The surface covered by this nanobody, on a SnoaL-like domain-containing protein from Mesorhizobium, comprised a largely hydrophobic patch of helices, the edge of a neighbouring strand and a rim of polar residues. All structures and outcomes here were computed, and no affinity was measured.

Target sequence: MGSLDIAKEGYEAFSRGDMAKFMALCDDDIEWIYYGSVPWAGSFRGQGEVMRFFGILAGAVEIRAFGPDEFIVSEDDVAVTGRTSAQIRSSGAPYENRWAHFMKMRNGKLARFIGYDTTPLTA

Starting nanobody: QVQLVETGGGLVQTGGSLRLSCKASGRTYLNPAMGWFRQAPGKERDFVAKISWSGDSITYADSVKGRFTISRDNASNMVYLLMNNLKPEDTAVYYCAAGNPFFIDLTTEERYGYWGQGTQVTVSS

Here is the predicted structure of the unmutated complex.
């Protein structure tokens, strides 16, 4: 399975809520780093901490539309740009975000994920 | 992996009631919303009802609103569908499903990552 296929499967698993499949694509010692003025920003090491990242995300927003726009692939590296349309759970206000994700594959697994969100979210 | 098992199906007369149960077991990574879908013979699988983890957000298909009630007991990992005033049109295989915790719209099957094997409900005229 190529690097692009792994990345696409990850987005598809996320979109249907199959987190067991998502975690199976991840290395046991995955590095997950997320930048932005958002509650889910931080550094997360290993699958347990990555699930904590997703818990923070799910607790903060409800997604209306999510998806990658463009993929750039070079051997083991995948860069993806995309969009999220959501609402903030605490207020119902719209949250419209453009993001970039950078993935490094190792041994057929996602070994490092670095994400950037452009839209701040204040509580 | 999450496993979902439905029970409580069977044969019932028009106007009758049934309560379906869904037991969730296995590792869950997040607190999922839960849904019920049904598939009548020769038809696609249709949305019936969903309930959020907290129970605060409940949605019903128009065809069952007022007759069906979804509930959950998180301590026992159970989800229920109480079906009252059943009609022959309600005859279907009913499926329990675990939904995407990230998305607001959970009325379509592509937002559900885990599915039970289904339980038959037959409503006689």
């Amino acid at each position: 399975m190529g690097s692009l296929d792994i990345a696409k499967e990850g987005y598809e698993a996320f979109s249907r809520g199959d987190m067991a499949k998502f975690m199976a694509l991840c290395d046991d010692d995955i590095e997950w780093i997320y930048y932005g003025s958002v509650p889910w920003a931080g550094s997360f090491r290993g699958q347990g901490e990555v699930m904590r990242f997703f818990g923070i995300l799910a607790g903060a927003v409800e997604i209306r539309a999510f998806g990658p726009d463009e993929f750039i692939v070079s051997e083991d590296d995948v860069a993806v740009t995309g969009r999220t349309s959501a609402q903030i759970r605490s207020s119902g206000a719209p949250y419209e975000n453009r993001w970039a994700h950078f993935m490094k594959m190792r041994n057929g697994k996602l070994a490092r994920f670095i994400g950037y969100d452009t839209t701040p979210l204040t509580a | 992996q999450v496993q979902l098992v439905e029970t409580g199906g069977g044969l019932v007369q028009t106007g009758g009631s049934l309560r379906l149960s869904c037991k969730a077991s296995g590792r869950t990574y997040l607190n999922p919303a839960m849904g019920w879908f049904r598939q009548a013979p020769g038809k696609e699988r249709d949305f019936v009802a969903k309930i959020s983890w907290s129970g605060d957000s409940i949605t019903y298909a128009d065809s069952v609103k007022g007759r069906f009630t979804i509930s959950r007991d998180n301590a026992s990992n159970m989800v229920y569908l109480l079906m009252n005033n059943l009609k022959p049109e309600d005859t279907a295989v009913y499926y329990c499903a675990a939904g995407n915790p990230f998305f607001i719209d959970l009325t379509t099957e592509e937002r559900y990552g885990y599915w039970g094997q289904g339980t038959q409900v037959t409503v006689s005229s």

Numbering runs sequentially along each chain, without an antibody scheme. Initially, the binder's CDR1 lay against the target's helices, while CDR3 reached from target S15 and R16 across to the strand at I63. Each step modified the incumbent, the best design up to that point.

The first step was R111N in CDR3, and predicted engagement of the target waned sharply. The arginine had hydrogen-bonded to the backbone of target S15, whereas the variant could not be placed reliably. Asparagine was probably too short to make that bond.

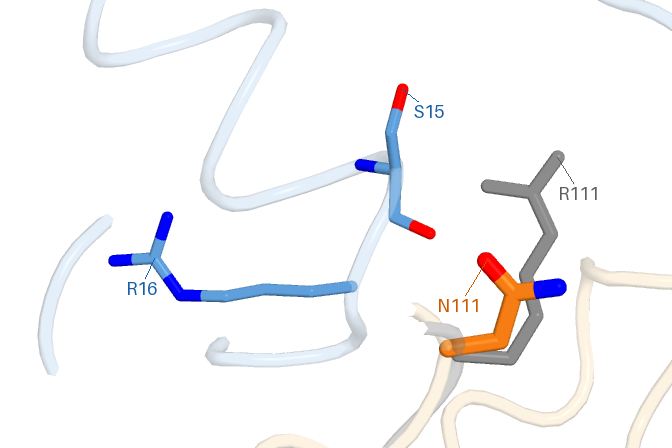
R111N laid onto the earlier pose near target S15 and R16, with the old side chain gray, the new one orange and target residues blue. Each close-up shows one of several predicted models, with close polar atoms joined by dashes; the description keeps to bonds found in a majority of the models.

With I104R, also in CDR3, the binder's modelled hold was weaker. The isoleucine had rested against target E62, R64 and Q87, with its backbone hydrogen-bonded to I63. Arginine might pair with E62 or be repelled by R64, but the variant's position was too uncertain to tell.

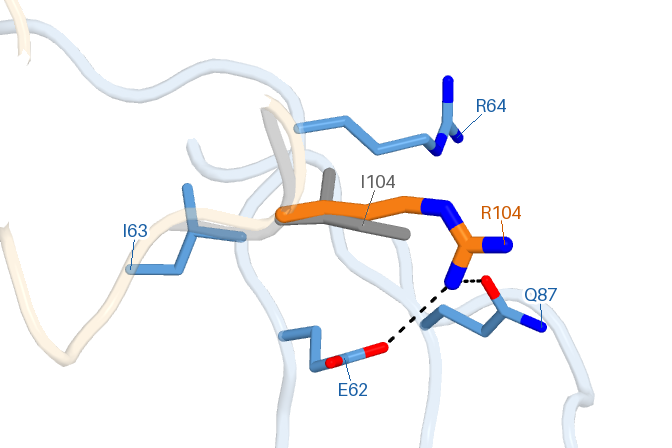
I104R beside target E62, I63, R64 and Q87.

The P101D variant showed greatly reduced predicted binding. This CDR3 proline had only grazed target G17, A58 and R89, so its contacts explained little, and the variant had no dependable binding geometry. Proline may have held the loop in shape.

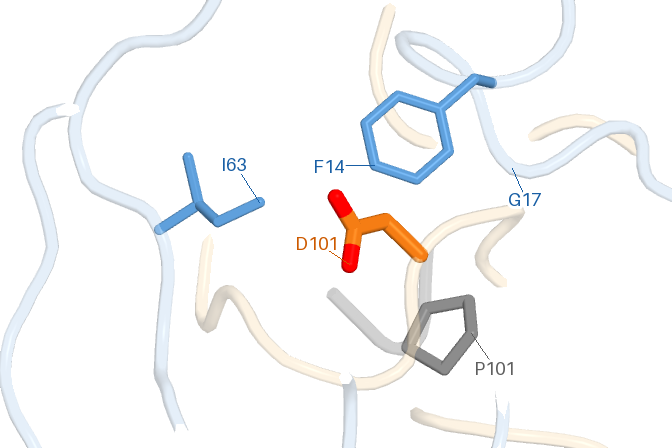
P101D laid onto the earlier pose near target F14, G17 and I63.

Introducing L30V in CDR1 together with E110Y in CDR3 raised the predicted affinity. The leucine had touched target M51 and F54, and the smaller valine kept only F54. Glutamate had scarcely reached target S15 and R16, while tyrosine laid its broad side chain against both. Both edits were carried forward, though this step could not apportion the credit.

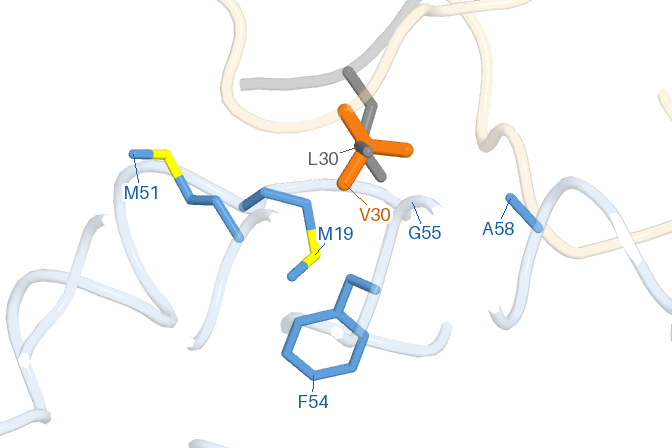
L30V among target M19, M51, F54, G55 and A58.

Next came Y114S, at the end of CDR3, and computed engagement intensified. The tyrosine had hydrogen-bonded to the backbone of target A20, whereas serine made no lasting contact. The contacts did not explain the gain, although removing a bulky ring may have let the loop settle. Serine was retained.

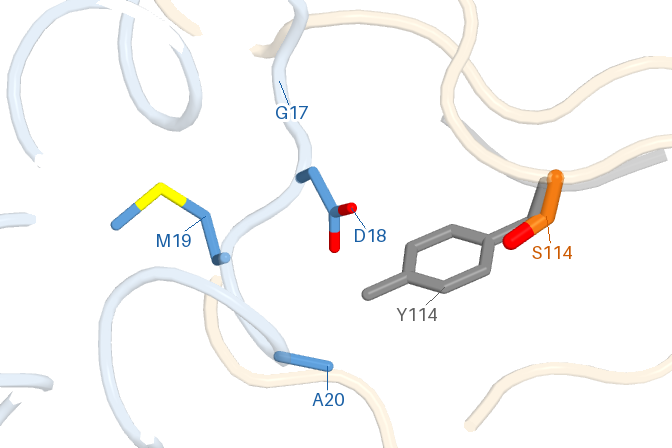
Y114S near target G17, D18, M19 and A20.

In the R111L variant, the predicted hold was far weaker. Leucine's side chain could not replace the arginine's hydrogen bond to the backbone of target S15, and no trustworthy complex emerged. As with asparagine, the loss suggested a need for a long hydrogen-bond donor.

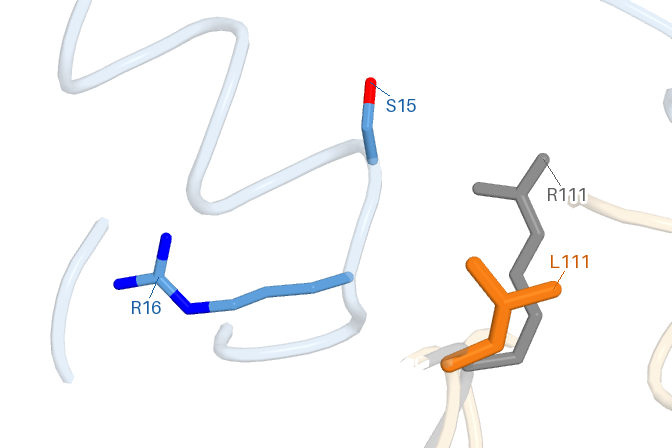
R111L beside target S15 and R16.

I104R, tried again on the incumbent that now carried V30, Y110 and S114, showed improved predicted binding and was kept. Arginine gave up the isoleucine's contacts with target R64 and Q87, but preserved the backbone bond to I63 and formed a salt bridge with E62. CDR2 joined in: binder K50 made a salt bridge and S57 a hydrogen bond to target E62, while binder D56 paired with target R89. Perhaps the intervening edits had seated CDR3 well enough for the charge to be useful.

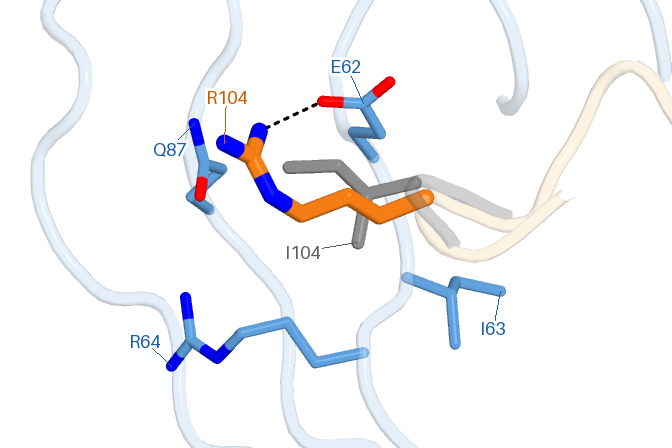
I104R with target E62, I63, R64 and Q87.

Introducing F103M into CDR3 raised the expected affinity. Phenylalanine had contacted target F14, S15, I63 and F66, and methionine kept just F14 and I63. Meanwhile, binder R111 gained a further hydrogen bond to target S15. A slimmer, flexible hydrophobic side chain may have left more room around that serine, and the edit passed into the incumbent.

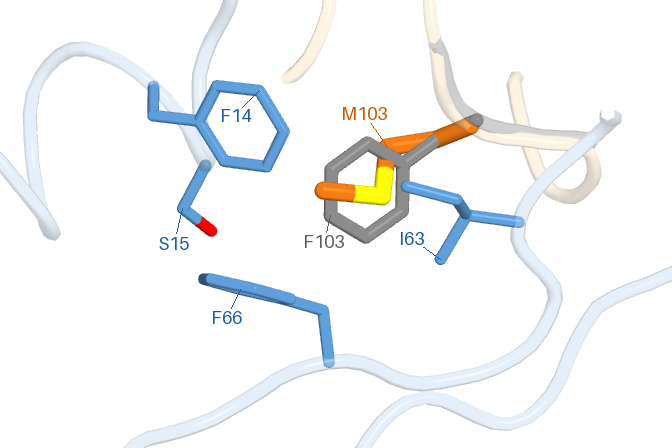
F103M among target F14, S15, I63 and F66.

With Y110E, which restored the starting residue, modelled engagement fell steeply. The tyrosine had been lying against target S15 and R16 and hydrogen-bonding to E12. Glutamate merely brushed R16, and binder R111 lost its added bond to S15. This isolated the tyrosine's value in this background, probably as both a contact surface and a donor to an acidic residue that glutamate would repel.

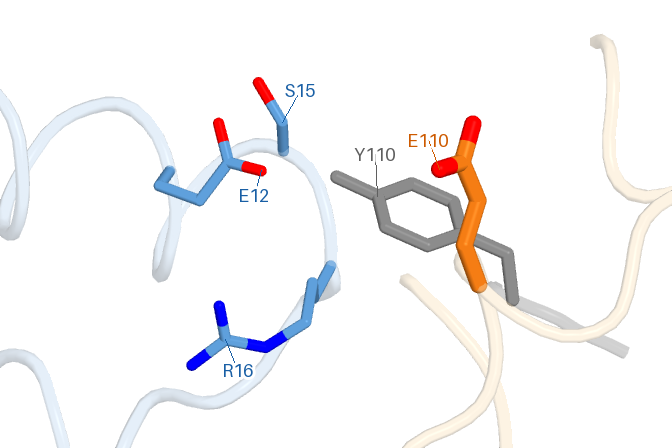
Y110E beside target E12, S15 and R16.

The F102L variant had a much weaker predicted hold. This CDR3 phenylalanine had nestled among target F14, M19, F54, L57 and A58, with its backbone bonded to I63. With leucine, the binder could not be positioned with any certainty. Hydrophobicity alone seemed insufficient, and the pocket probably needed the ring's size and flat shape.

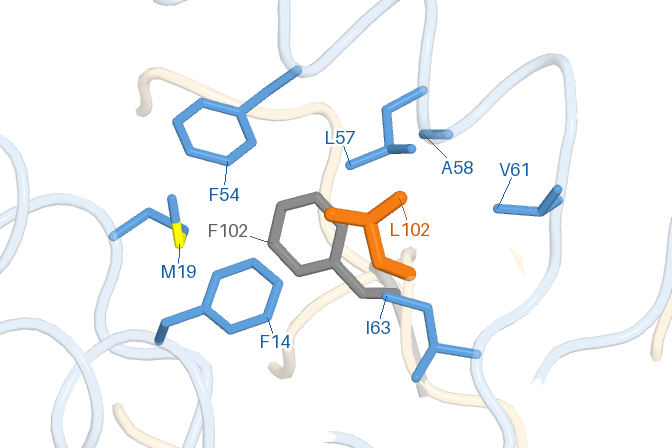
F102L among target F14, M19, F54, L57, A58, V61 and I63.

The R111K variant showed severely reduced computed binding. Arginine had been hydrogen-bonding to target S15, including its backbone, and the lysine variant's placement was unreliable despite the conserved charge. Taken with asparagine and leucine, this pointed to the guanidinium group, whose planar array of donors lysine cannot reproduce.

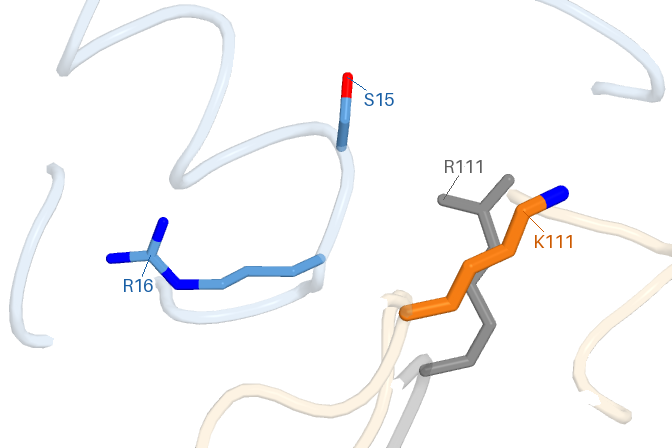
R111K near target S15 and R16.

Introducing R104N lowered the predicted affinity drastically. In the incumbent, arginine lay along target E62 and R64, salt-bridged to E62, and hydrogen-bonded to Q87 and the I63 backbone. The asparagine variant yielded no convincing arrangement. Short and neutral, it presumably offered neither isoleucine's nonpolar surface nor arginine's reach and charge.

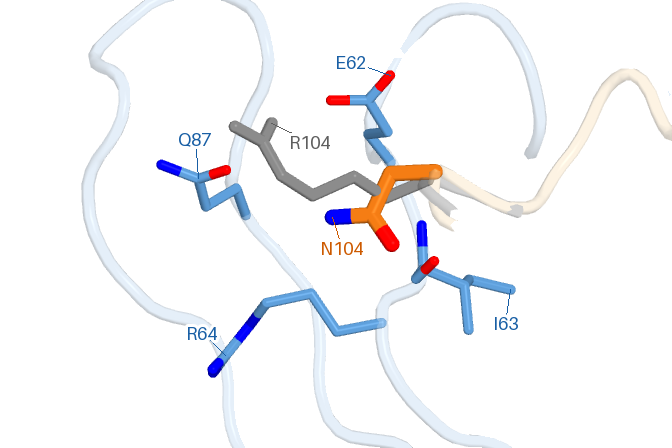
R104N beside target E62, I63, R64 and Q87.

With G113A in CDR3, predicted engagement strengthened. The glycine's initial backbone bond to target R16 had by then lapsed, leaving it without a steady partner. Alanine touched target D18, and binder V30 gained contact with target M19. The methyl group may have filled a small gap or stiffened the loop, and it was carried forward.

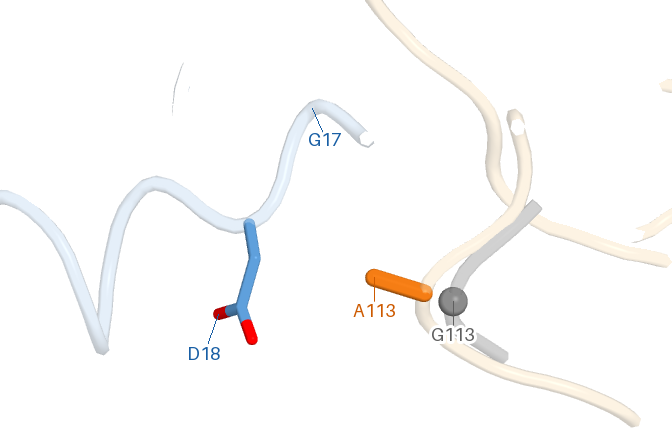
G113A next to target G17 and D18.

In the Y110L variant, the modelled hold was far weaker. Tyrosine had covered target E12, S15 and R16 and hydrogen-bonded to E12 and S15, whereas leucine only skimmed R16. Nonpolar bulk apparently could not stand in for the ring and its hydroxyl.

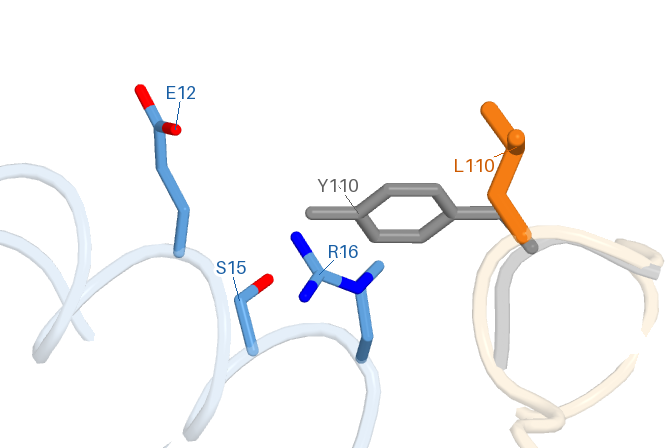
Y110L near target E12, S15 and R16.

Y110E, repeated with A113 in place, showed reduced predicted binding. Glutamate lost the tyrosine's hydrogen bonds to target E12 and S15 and made only glancing contact with S15 and R16. Binder M103 picked up target F66, which evidently did not compensate, and the incumbent stood.

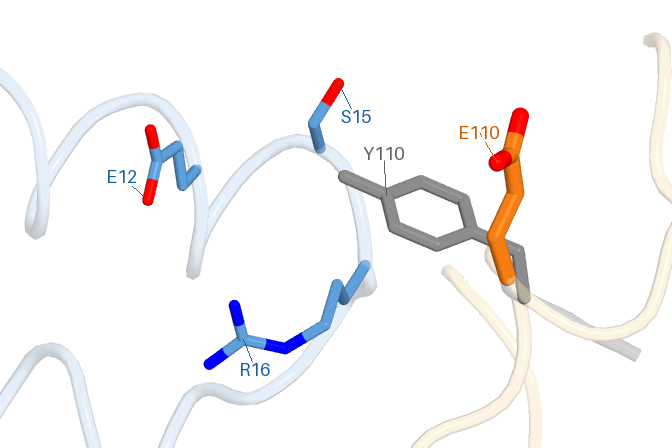
Y110E with target E12, S15 and R16.

The best design overall combined L30V, F103M, I104R, E110Y, G113A and Y114S. It was predicted to bind far better than the starting nanobody, and its interface was modelled with confidence.

Final nanobody: QVQLVETGGGLVQTGGSLRLSCKASGRTYVNPAMGWFRQAPGKERDFVAKISWSGDSITYADSVKGRFTISRDNASNMVYLLMNNLKPEDTAVYYCAAGNPFMRDLTTEYRYASWGQGTQVTVSS

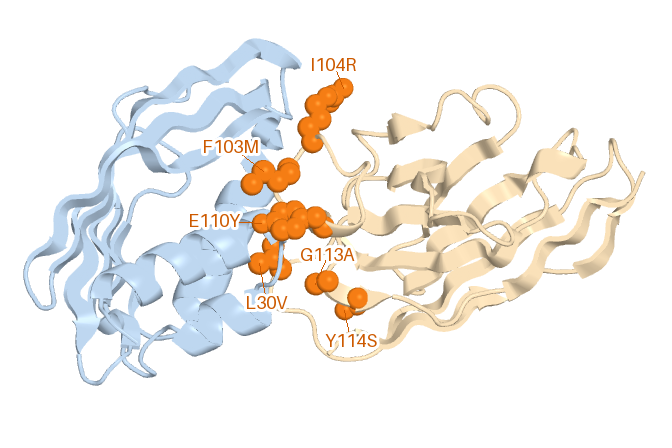
The final complex, with the target pale blue, the binder pale orange and side chains that differ from the start as orange spheres.

For this target, the predictions favored an aromatic ring at binder 102 in the pocket around target F14, M19 and F54, with flexible methionine at 103 and proline retained at 101. At the rim formed by target E12, S15 and R16, they favored tyrosine at binder 110 and specifically arginine at 111. Along the strand, they favored backbone bonds from binder 102 and 104 to target I63. Arginine at 104, paired with target E62, was preferred only after other edits were in place, and it remained close to the like charge of target R64. Small residues suited binder 113 and 114. Binder Y29, V30, N100 and the polar CDR2 contacts completed the interface, though none was tested alone. The changes to avoid, on these predictions, were aspartate at 101, leucine at 102, asparagine at 104, glutamate or leucine at 110, and asparagine, leucine or even lysine at 111.